Researcher: The target is the lactose-specific phosphotransferase enzyme IIA component from Bacillales.

Target sequence: MDGIELASFEIISSVGAARSSIMEAMQFARQGQFKRAYEKIDEANAYLSDGHKKHVELIQKESSGDQITVTILFMHAEDQFMTTYSLRDVTYEMIAIWEELKSEERPRVK

Starting nanobody, numbered sequentially along the chain: DVQLQASGGGSVQAGGSLRLSCVASQNISNFYFMGWYRQVPGSQRERVALITKRYLIYAGSVEGRFTISRDNAKNSIYLQMNNLKPEDSAVYYCRAITYLDYWGQGTQVTVSS

In silico complex, binder last:
Amino acid sequence: MDGIELASFEIISSVGAARSSIMEAMQFARQGQFKRAYEKIDEANAYLSDGHKKHVELIQKESSGDQITVTILFMHAEDQFMTTYSLRDVTYEMIAIWEELKSEERPRVK
Amino acid sequence: DVQLQASGGGSVQAGGSLRLSCVASQNISNFYFMGWYRQVPGSQRERVALITKRYLIYAGSVEGRFTISRDNAKNSIYLQMNNLKPEDSAVYYCRAITYLDYWGQGTQVTVSS
């Protein structure tokens, strides 16, 4: 497996874990378990950070003059990465909305 | 764009206390959450404590010893670290989550036996 294919699989794996954690965060928030929701969205951030690190390494190789062969697998990794970031951003808003709708039951922390 | 300034690190003997501060460049009342993370060289950053509008969340290893707090008037969060242990030695980072993810520069905490 060459370097770009390996990196692509690693990105897809990290992003998949992030997506799973994001979906769990939304499920917890819908159930009113907001502490668990925040913990899960933060776990997703860690997985996205891992994928981002691998992505930056590829960009640095191209900037240093190494040619990178773009594959369909690499394009898939990029699509998964970007769509998962978008899902995370939407999920932040969804958690905030659900928390506000239930806020009359729990006062804000000072 | 949010800038975070962390401070309050230092060296202390085991059993001692330190208080970390993180000042944001703008109003923090609308942030989704803020928190403290720490990193030992060669390891991933780990979550220490989070503060949201309604919840305080701690890593199990620090619960009962560390307290996160917020002062919205000063756009600041704090981490009171009591009963420090050598394994608490790390670079501590402040983080803020809005629709974007912001990190402060680290502050070194060193706990000696």
């Amino acid at each position: 497996m060459d370097g770009i294919e390996l990196a692509s699989f690693e990105i897809i794996s990290s992003v998949g874990a992030a997506r799973s954690s994001i979906m769990e965060a939304m499920q917890f928030a819908r159930q009113g378990q907001f502490k668990r929701a925040y913990e899960k969205i933060d776990e997703a951030n860690a997985y996205l950070s891992d994928g981002h690190k691998k992505h930056v390494e590829l960009i640095q190789k191209e900037s240093s003059g190494d040619q990178i062969t773009v594959t369909i697998l690499f394009m898939h990794a990029e699509d998964q990465f970007m769509t998962t970031y978008s899902l995370r951003d939407v999920t932040y808003e969804m958690i905030a909305i659900w928390e506000e709708l239930k806020s009359e039951e729990r006062p804000r922390v000072k | 764009d949010v800038q975070l300034q962390a401070s309050g690190g230092g060296s202390v003997q085991a059993g001692g206390s330190l208080r970390l501060s993180c000042v944001a460049s703008q109003n923090i009342s609308n942030f989704y959450f803020m928190g403290w993370y720490r990193q030992v060289p060669g390891s991933q950053r780990e979550r220490v404590a989070l503060i949201t509008k309604r919840y305080l969340i701690y890593a199990g290893s620090v619960e009962g010893r560390f307290t996160i707090s917020r002062d919205n008037a000063k756009n600041s969060i704090y981490l009171q670290m009591n009963n420090l242990k050598p394994e608490d030695s790390a670079v501590y980072y402040c983080r803020a989550i809005t629709y974007l993810d912001y990190w402060g520069q680290g502050t070194q905490v060193t706990v000696s036996s």

Modeller: All structures and outcomes here are predictions, so any effect on binding is an informed guess rather than a measurement.

Researcher: The first design makes T52→Q and Y55→I in the binder's CDR2. T52 rests against target Y38, and Y55 against target F34, K35 and R106. What happens?

Modeller: It is far inferior to the starting design by the score, with no reliable placement on the target. Losing the broad ring at 55 or lengthening residue 52 could be responsible. The start remains the working design.

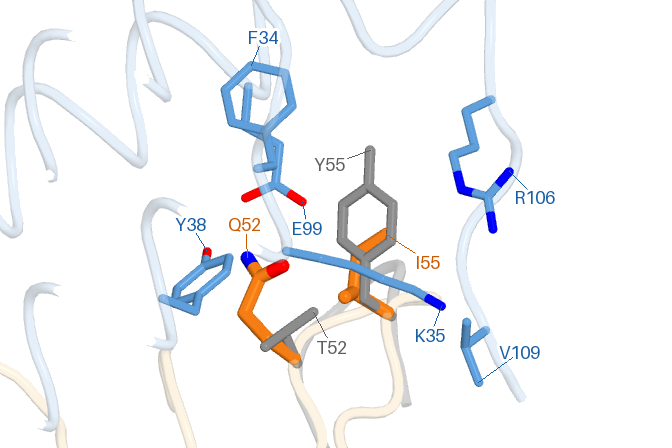
T52→Q and Y55→I overlaid on the earlier pose near target F34, K35 and Y38, with old side chains gray, new ones orange and target residues blue. Only one of the repeated predictions is pictured each time, with dashes for its possible hydrogen bonds; the description keeps to bonds found in a majority of the models.

Researcher: What about D101→E in CDR3, where the aspartate has no stable contact with the target?

Modeller: That is superior by the score and becomes the working design. E101 forms a salt bridge with target R88, while binder L56 lets go of target V109. The extra methylene probably brings the same negative charge within reach of the arginine.

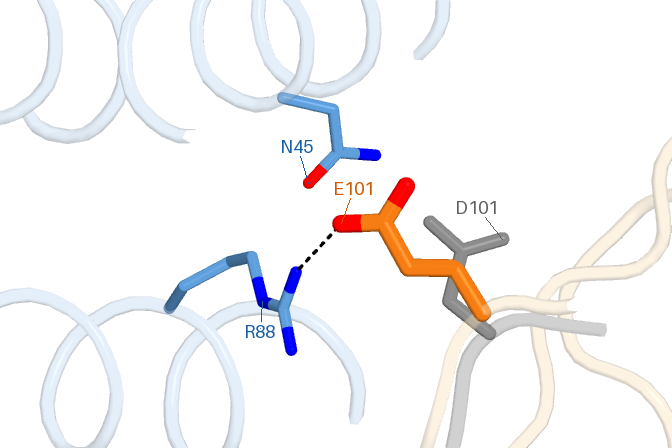
D101→E with target N45 and R88.

Researcher: Next are Y32→H in CDR1 and T98→F in CDR3. Y32 lies against target Y92 and E93, hydrogen bonding to the latter, and T98 only grazes Y92.

Modeller: By the score, the pair is inferior, so both are dropped. H32 keeps Y92 but loses E93, and binder Y37 stops packing on target D42. Those losses may outweigh new hydrogen bonds from the binder's F98 and Y99 to target R88, and from E101 to target S49.

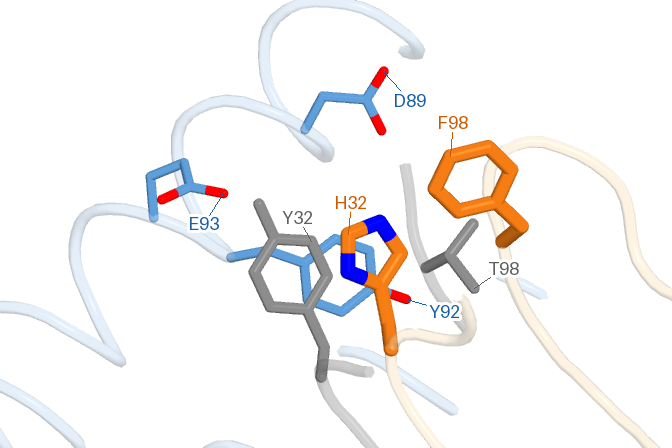
Y32→H and T98→F with target D89, Y92 and E93.

Researcher: How do R54→K and E101→S fare? In CDR2, R54 touches target E99, hydrogen bonds to S103 and lies against the like-charged R108. E101 has its bridge to target R88.

Modeller: The design is inferior by the score and is set aside. K54 touches only E99, and S101 makes no lasting contact. Serine cannot supply the salt bridge, but the arginine's lost contacts could matter too.

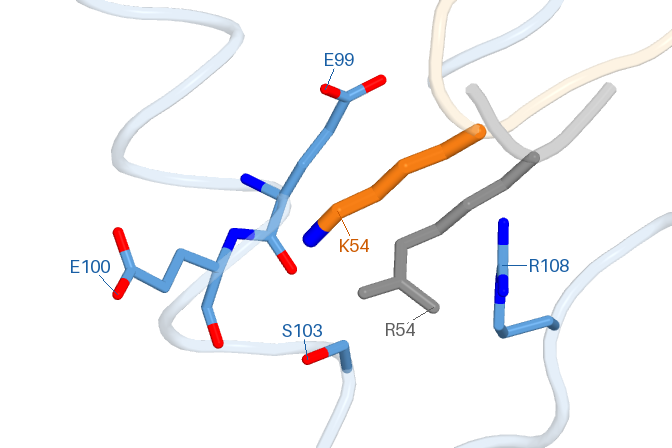
R54→K with target E99, S103 and R108.

Researcher: And L100→Y, at a CDR3 position with no consistent target contact?

Modeller: It comes out inferior by the score, so leucine stays. The tyrosine finds no steady partner either, which leaves the drop unexplained by contacts.

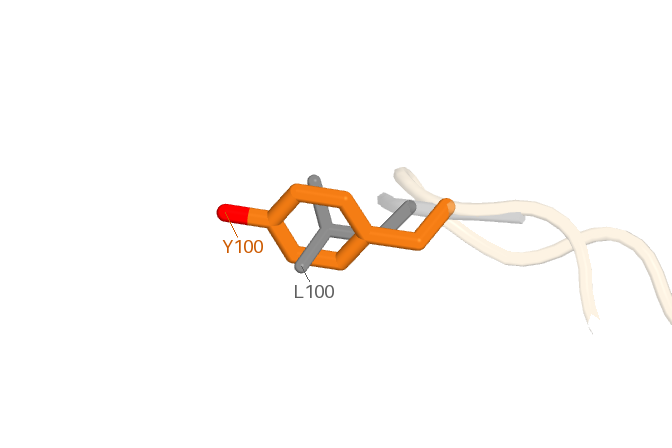
L100→Y, with no target residue near enough to draw.

Researcher: Take R95→L with Y99→L, both in CDR3. R95 forms a salt bridge with target D42, and Y99 brushes target R88 and D89.

Modeller: This design is far inferior by the score and is discarded. No dependable pose emerges. Removing the charge that pairs with D42 is a plausible cause, though the two changes cannot be separated.

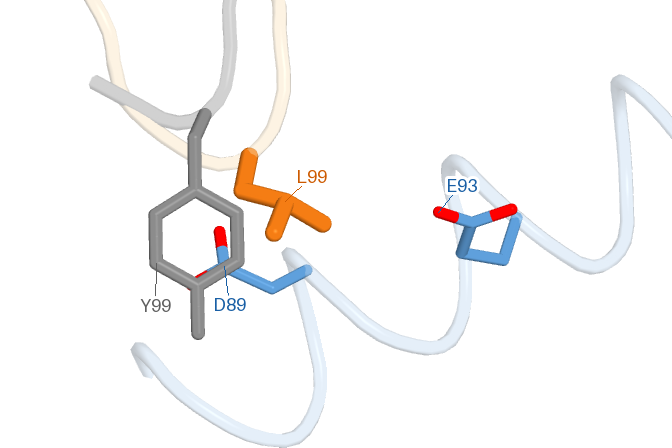
Y99→L with target D89 and E93.

Researcher: What does Y99→F do alone, given that light contact with target R88 and D89?

Modeller: The result is inferior by the score, and tyrosine is kept. F99 packs against target Y85 and makes a backbone hydrogen bond to R88. Those look like gains, so the contacts do not account for the outcome.

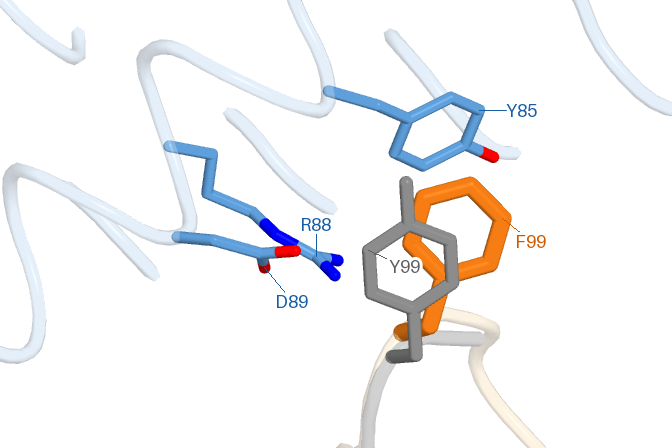
Y99→F with target Y85, R88 and D89, the old binder overlaid on the new pose.

Researcher: Now Y55→K. In the working design, this tyrosine sits against target F34, K35 and E99.

Modeller: By the score it is far inferior, and it is not kept. The binder has no convincing placement. Lysine could in principle pair with E99, but it probably cannot replace a flat ring against F34, and it brings positive charge toward K35.

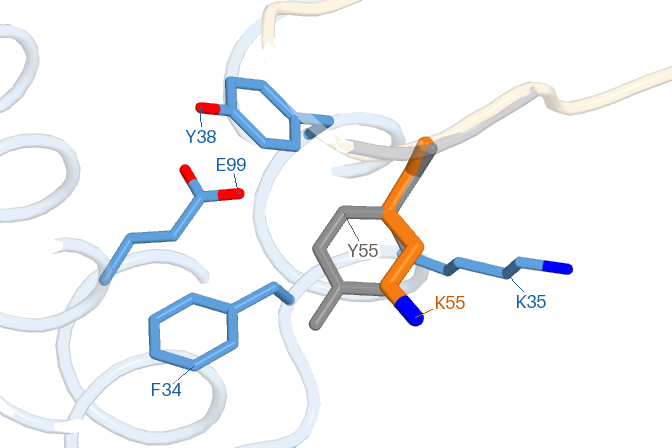
Y55→K overlaid on the earlier pose, with target F34, K35, Y38 and E99.

Researcher: What about T52→V, where the threonine leans on target Y38?

Modeller: Valine is superior by the score and joins the working design. It still touches Y38, but the pose shifts. Binder R47 gains a salt bridge with target E39, and binder K53 meets Y38. Binder Y32 trades its contacts with target E93 for a backbone hydrogen bond to Y92, and binder F33 leaves Y38. Swapping a hydroxyl for a methyl preserves the branched shape and likely suits the neighbouring aromatic ring.

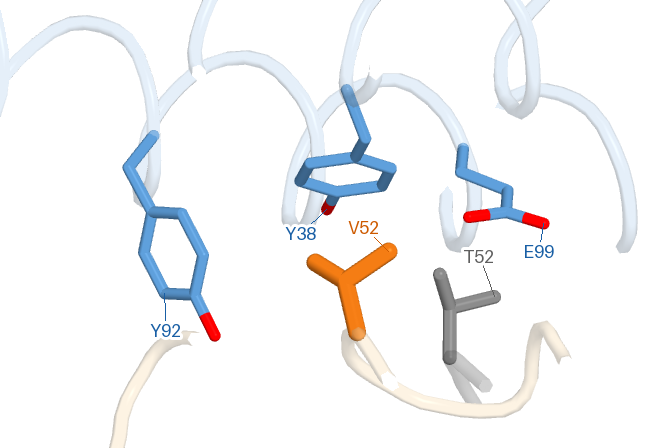
T52→V with target Y38, Y92 and E99.

Researcher: Next door in CDR2 is K53→L. The lysine now packs against target Y38 and Y92.

Modeller: That design is far inferior by the score, with no trustworthy pose, so lysine stays. Hydrophobicity alone seems insufficient here. A long, flexible chain may fit against both rings while keeping its charged tip in water, which branched leucine cannot mimic.

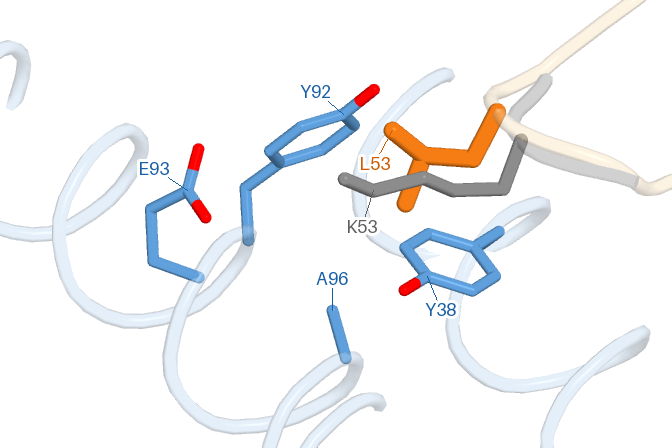
K53→L overlaid on the earlier pose, with target Y38, Y92, E93 and A96.

Researcher: Suppose F33→D in CDR1 is combined with K53→N. F33 covers target I41, D42 and Y92, and K53 touches target Y38 and Y92.

Modeller: The combination is far inferior by the score and is dropped. D33 hydrogen bonds to Y92 but sits near the like-charged D42. N53 touches Y38 and hydrogen bonds to it and to target E99. Other contacts rearrange, and binder R47 loses its bridge to target E39. The new polar bonds probably cannot repay charge repulsion and lost packing, though neither change is isolated.

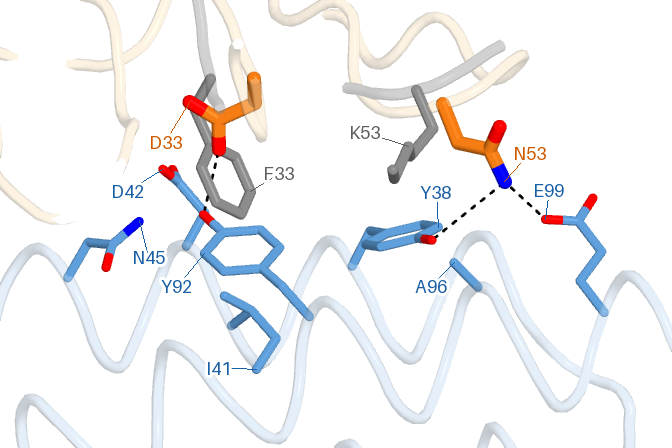
F33→D and K53→N with target Y38, I41, D42, Y92 and E99.

Researcher: How does F33→M do at that same patch of target I41, D42 and Y92?

Modeller: It is inferior by the score, so phenylalanine remains. M33 holds I41 and D42 but not Y92. Binder Y32 picks up target D89, while R47 loses its bridge to target E39 and E101 comes off target S49. A flexible chain may fill this patch less well than a rigid ring.

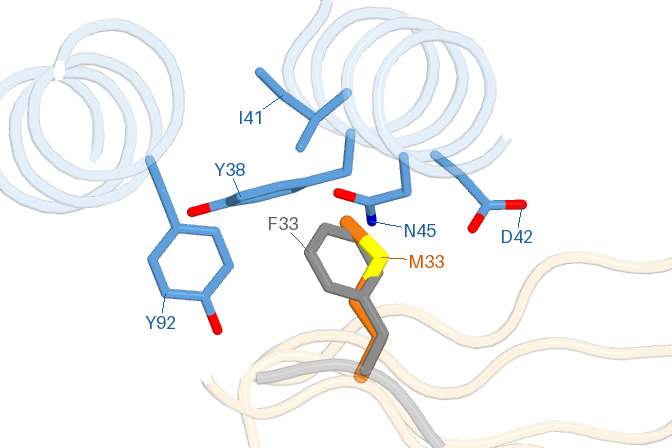
F33→M with target I41, D42 and Y92.

Researcher: Consider Y32→R with L100→Y. Y32 packs on target Y92 and makes a backbone hydrogen bond to it. L100 by now touches target H52 and Y85.

Modeller: Together they are superior by the score, and both enter the working design. R32 packs against target D89 and Y92 and forms salt bridges with D89 and E93, despite the nearby positive R88. Y100 keeps the leucine's partners. Binder Y37 loses its hydrogen bond to target D42, and L50 its packing there. The new charge pairs are an appealing explanation, but Y100 may contribute, since its earlier solo result comes from a pose where it had no partner.

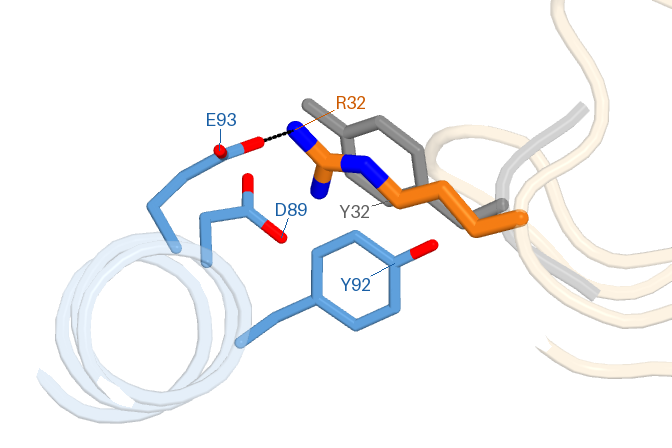
Y32→R with target D89, Y92 and E93.

Researcher: And Y99→M? The binder's tyrosine now rests on target Y85, with a backbone hydrogen bond to R88.

Modeller: The two designs are about level by the score, and the working design stands. M99 retains both contacts. A backbone bond needs no particular side chain, and methionine apparently packs adequately on Y85.

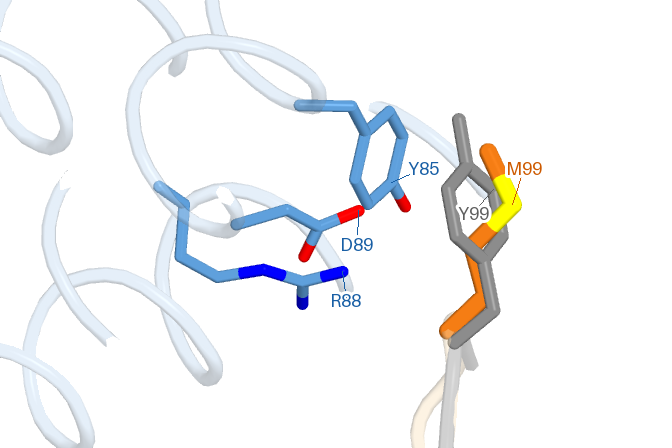
Y99→M with target Y85, R88 and D89.

Researcher: What comes of T98→I, where the threonine just skims target R88?

Modeller: It is essentially tied by the score, so threonine stays. I98 is equally marginal, although binder L50 regains target D42. A side chain so little engaged probably has little to gain from being more hydrophobic.

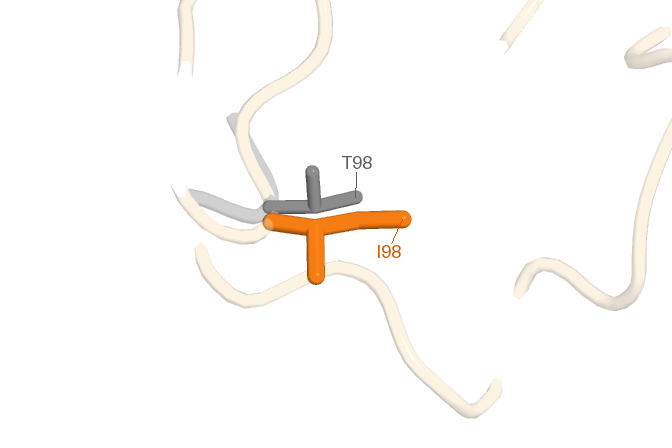
T98→I, with no target residue close enough to show.

Researcher: How about F33→W? The phenylalanine still lies on target I41, D42 and Y92.

Modeller: Tryptophan is inferior by the score and is not adopted. It keeps those partners and adds target N45 and R88, while binder L50 touches D42. The contacts offer no clear reason for the drop, though the larger ring may fit less comfortably.

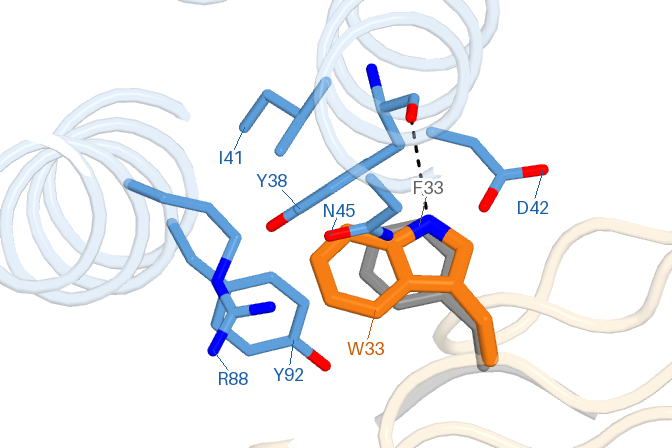
F33→W with target I41, D42, N45, R88 and Y92.

Researcher: What does Y55→K do in the current working design? Here Y55 packs against target F34, K35, Y38 and E99, and hydrogen bonds to E99.

Modeller: It is far inferior by the score, and tyrosine stays. K55 touches only Y38. Binder V52 gains target Y92 and I57 gains Y38, but F33 loses target D42, K53 loses Y38, and R54 loses its salt bridge with E99. The ring likely anchors CDR2, which fits the large drop in every design that replaces it.

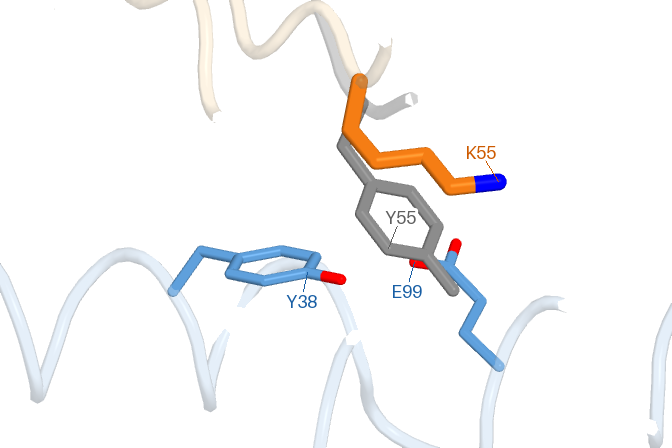
Y55→K with target Y38 and E99, the old binder overlaid on the new pose.

Researcher: Which design is best overall?

Modeller: The one carrying Y32→R, T52→V, L100→Y and D101→E. It is far superior to the start by the score, and its interface is predicted with confidence.

Final sequence: DVQLQASGGGSVQAGGSLRLSCVASQNISNFRFMGWYRQVPGSQRERVALIVKRYLIYAGSVEGRFTISRDNAKNSIYLQMNNLKPEDSAVYYCRAITYYEYWGQGTQVTVSS

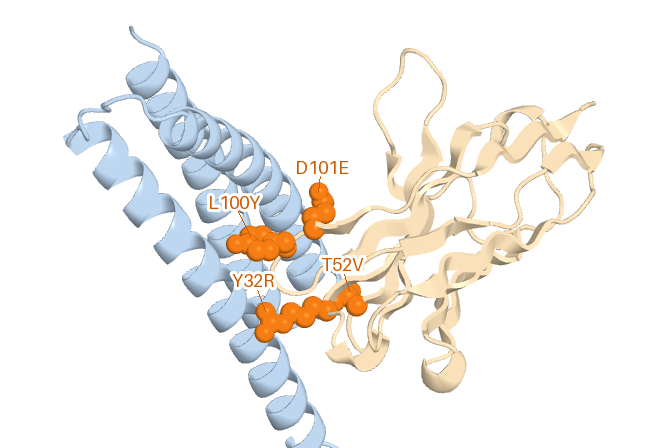
The whole final complex, with the target pale blue, the binder pale orange and the side chains that differ from the start as orange spheres.

Researcher: What does this target want from a binder?

Modeller: The predictions favor close packing on the target's helical face, especially F34, Y38 and Y92, together with positive charges facing its acidic residues. The binder's packing comes from tyrosine at 55, phenylalanine at 33, a small nonpolar valine at 52 and the long lysine at 53, with Y100 lying against target H52 and Y85.

Among the binder's arginines, R32 pairs with target D89 and E93, framework R47 with E39 and D42, R95 with D42, and R54 with E99. None is tested alone, so their individual worth is uncertain. Glutamate is preferred to aspartate at 101, though it ends up hydrogen bonding to target S49 rather than pairing with R88. There is some freedom at 98 for isoleucine and at 99 for methionine.

The predictions argue against removing the ring at 55, replacing K53 with leucine, or putting a thinner or bulkier side chain at 33. An acid beside target D42 and the loss of R95 are also suspect, although each appears only alongside another change. Extra contacts alone do not make a design superior, as F99 and W33 show.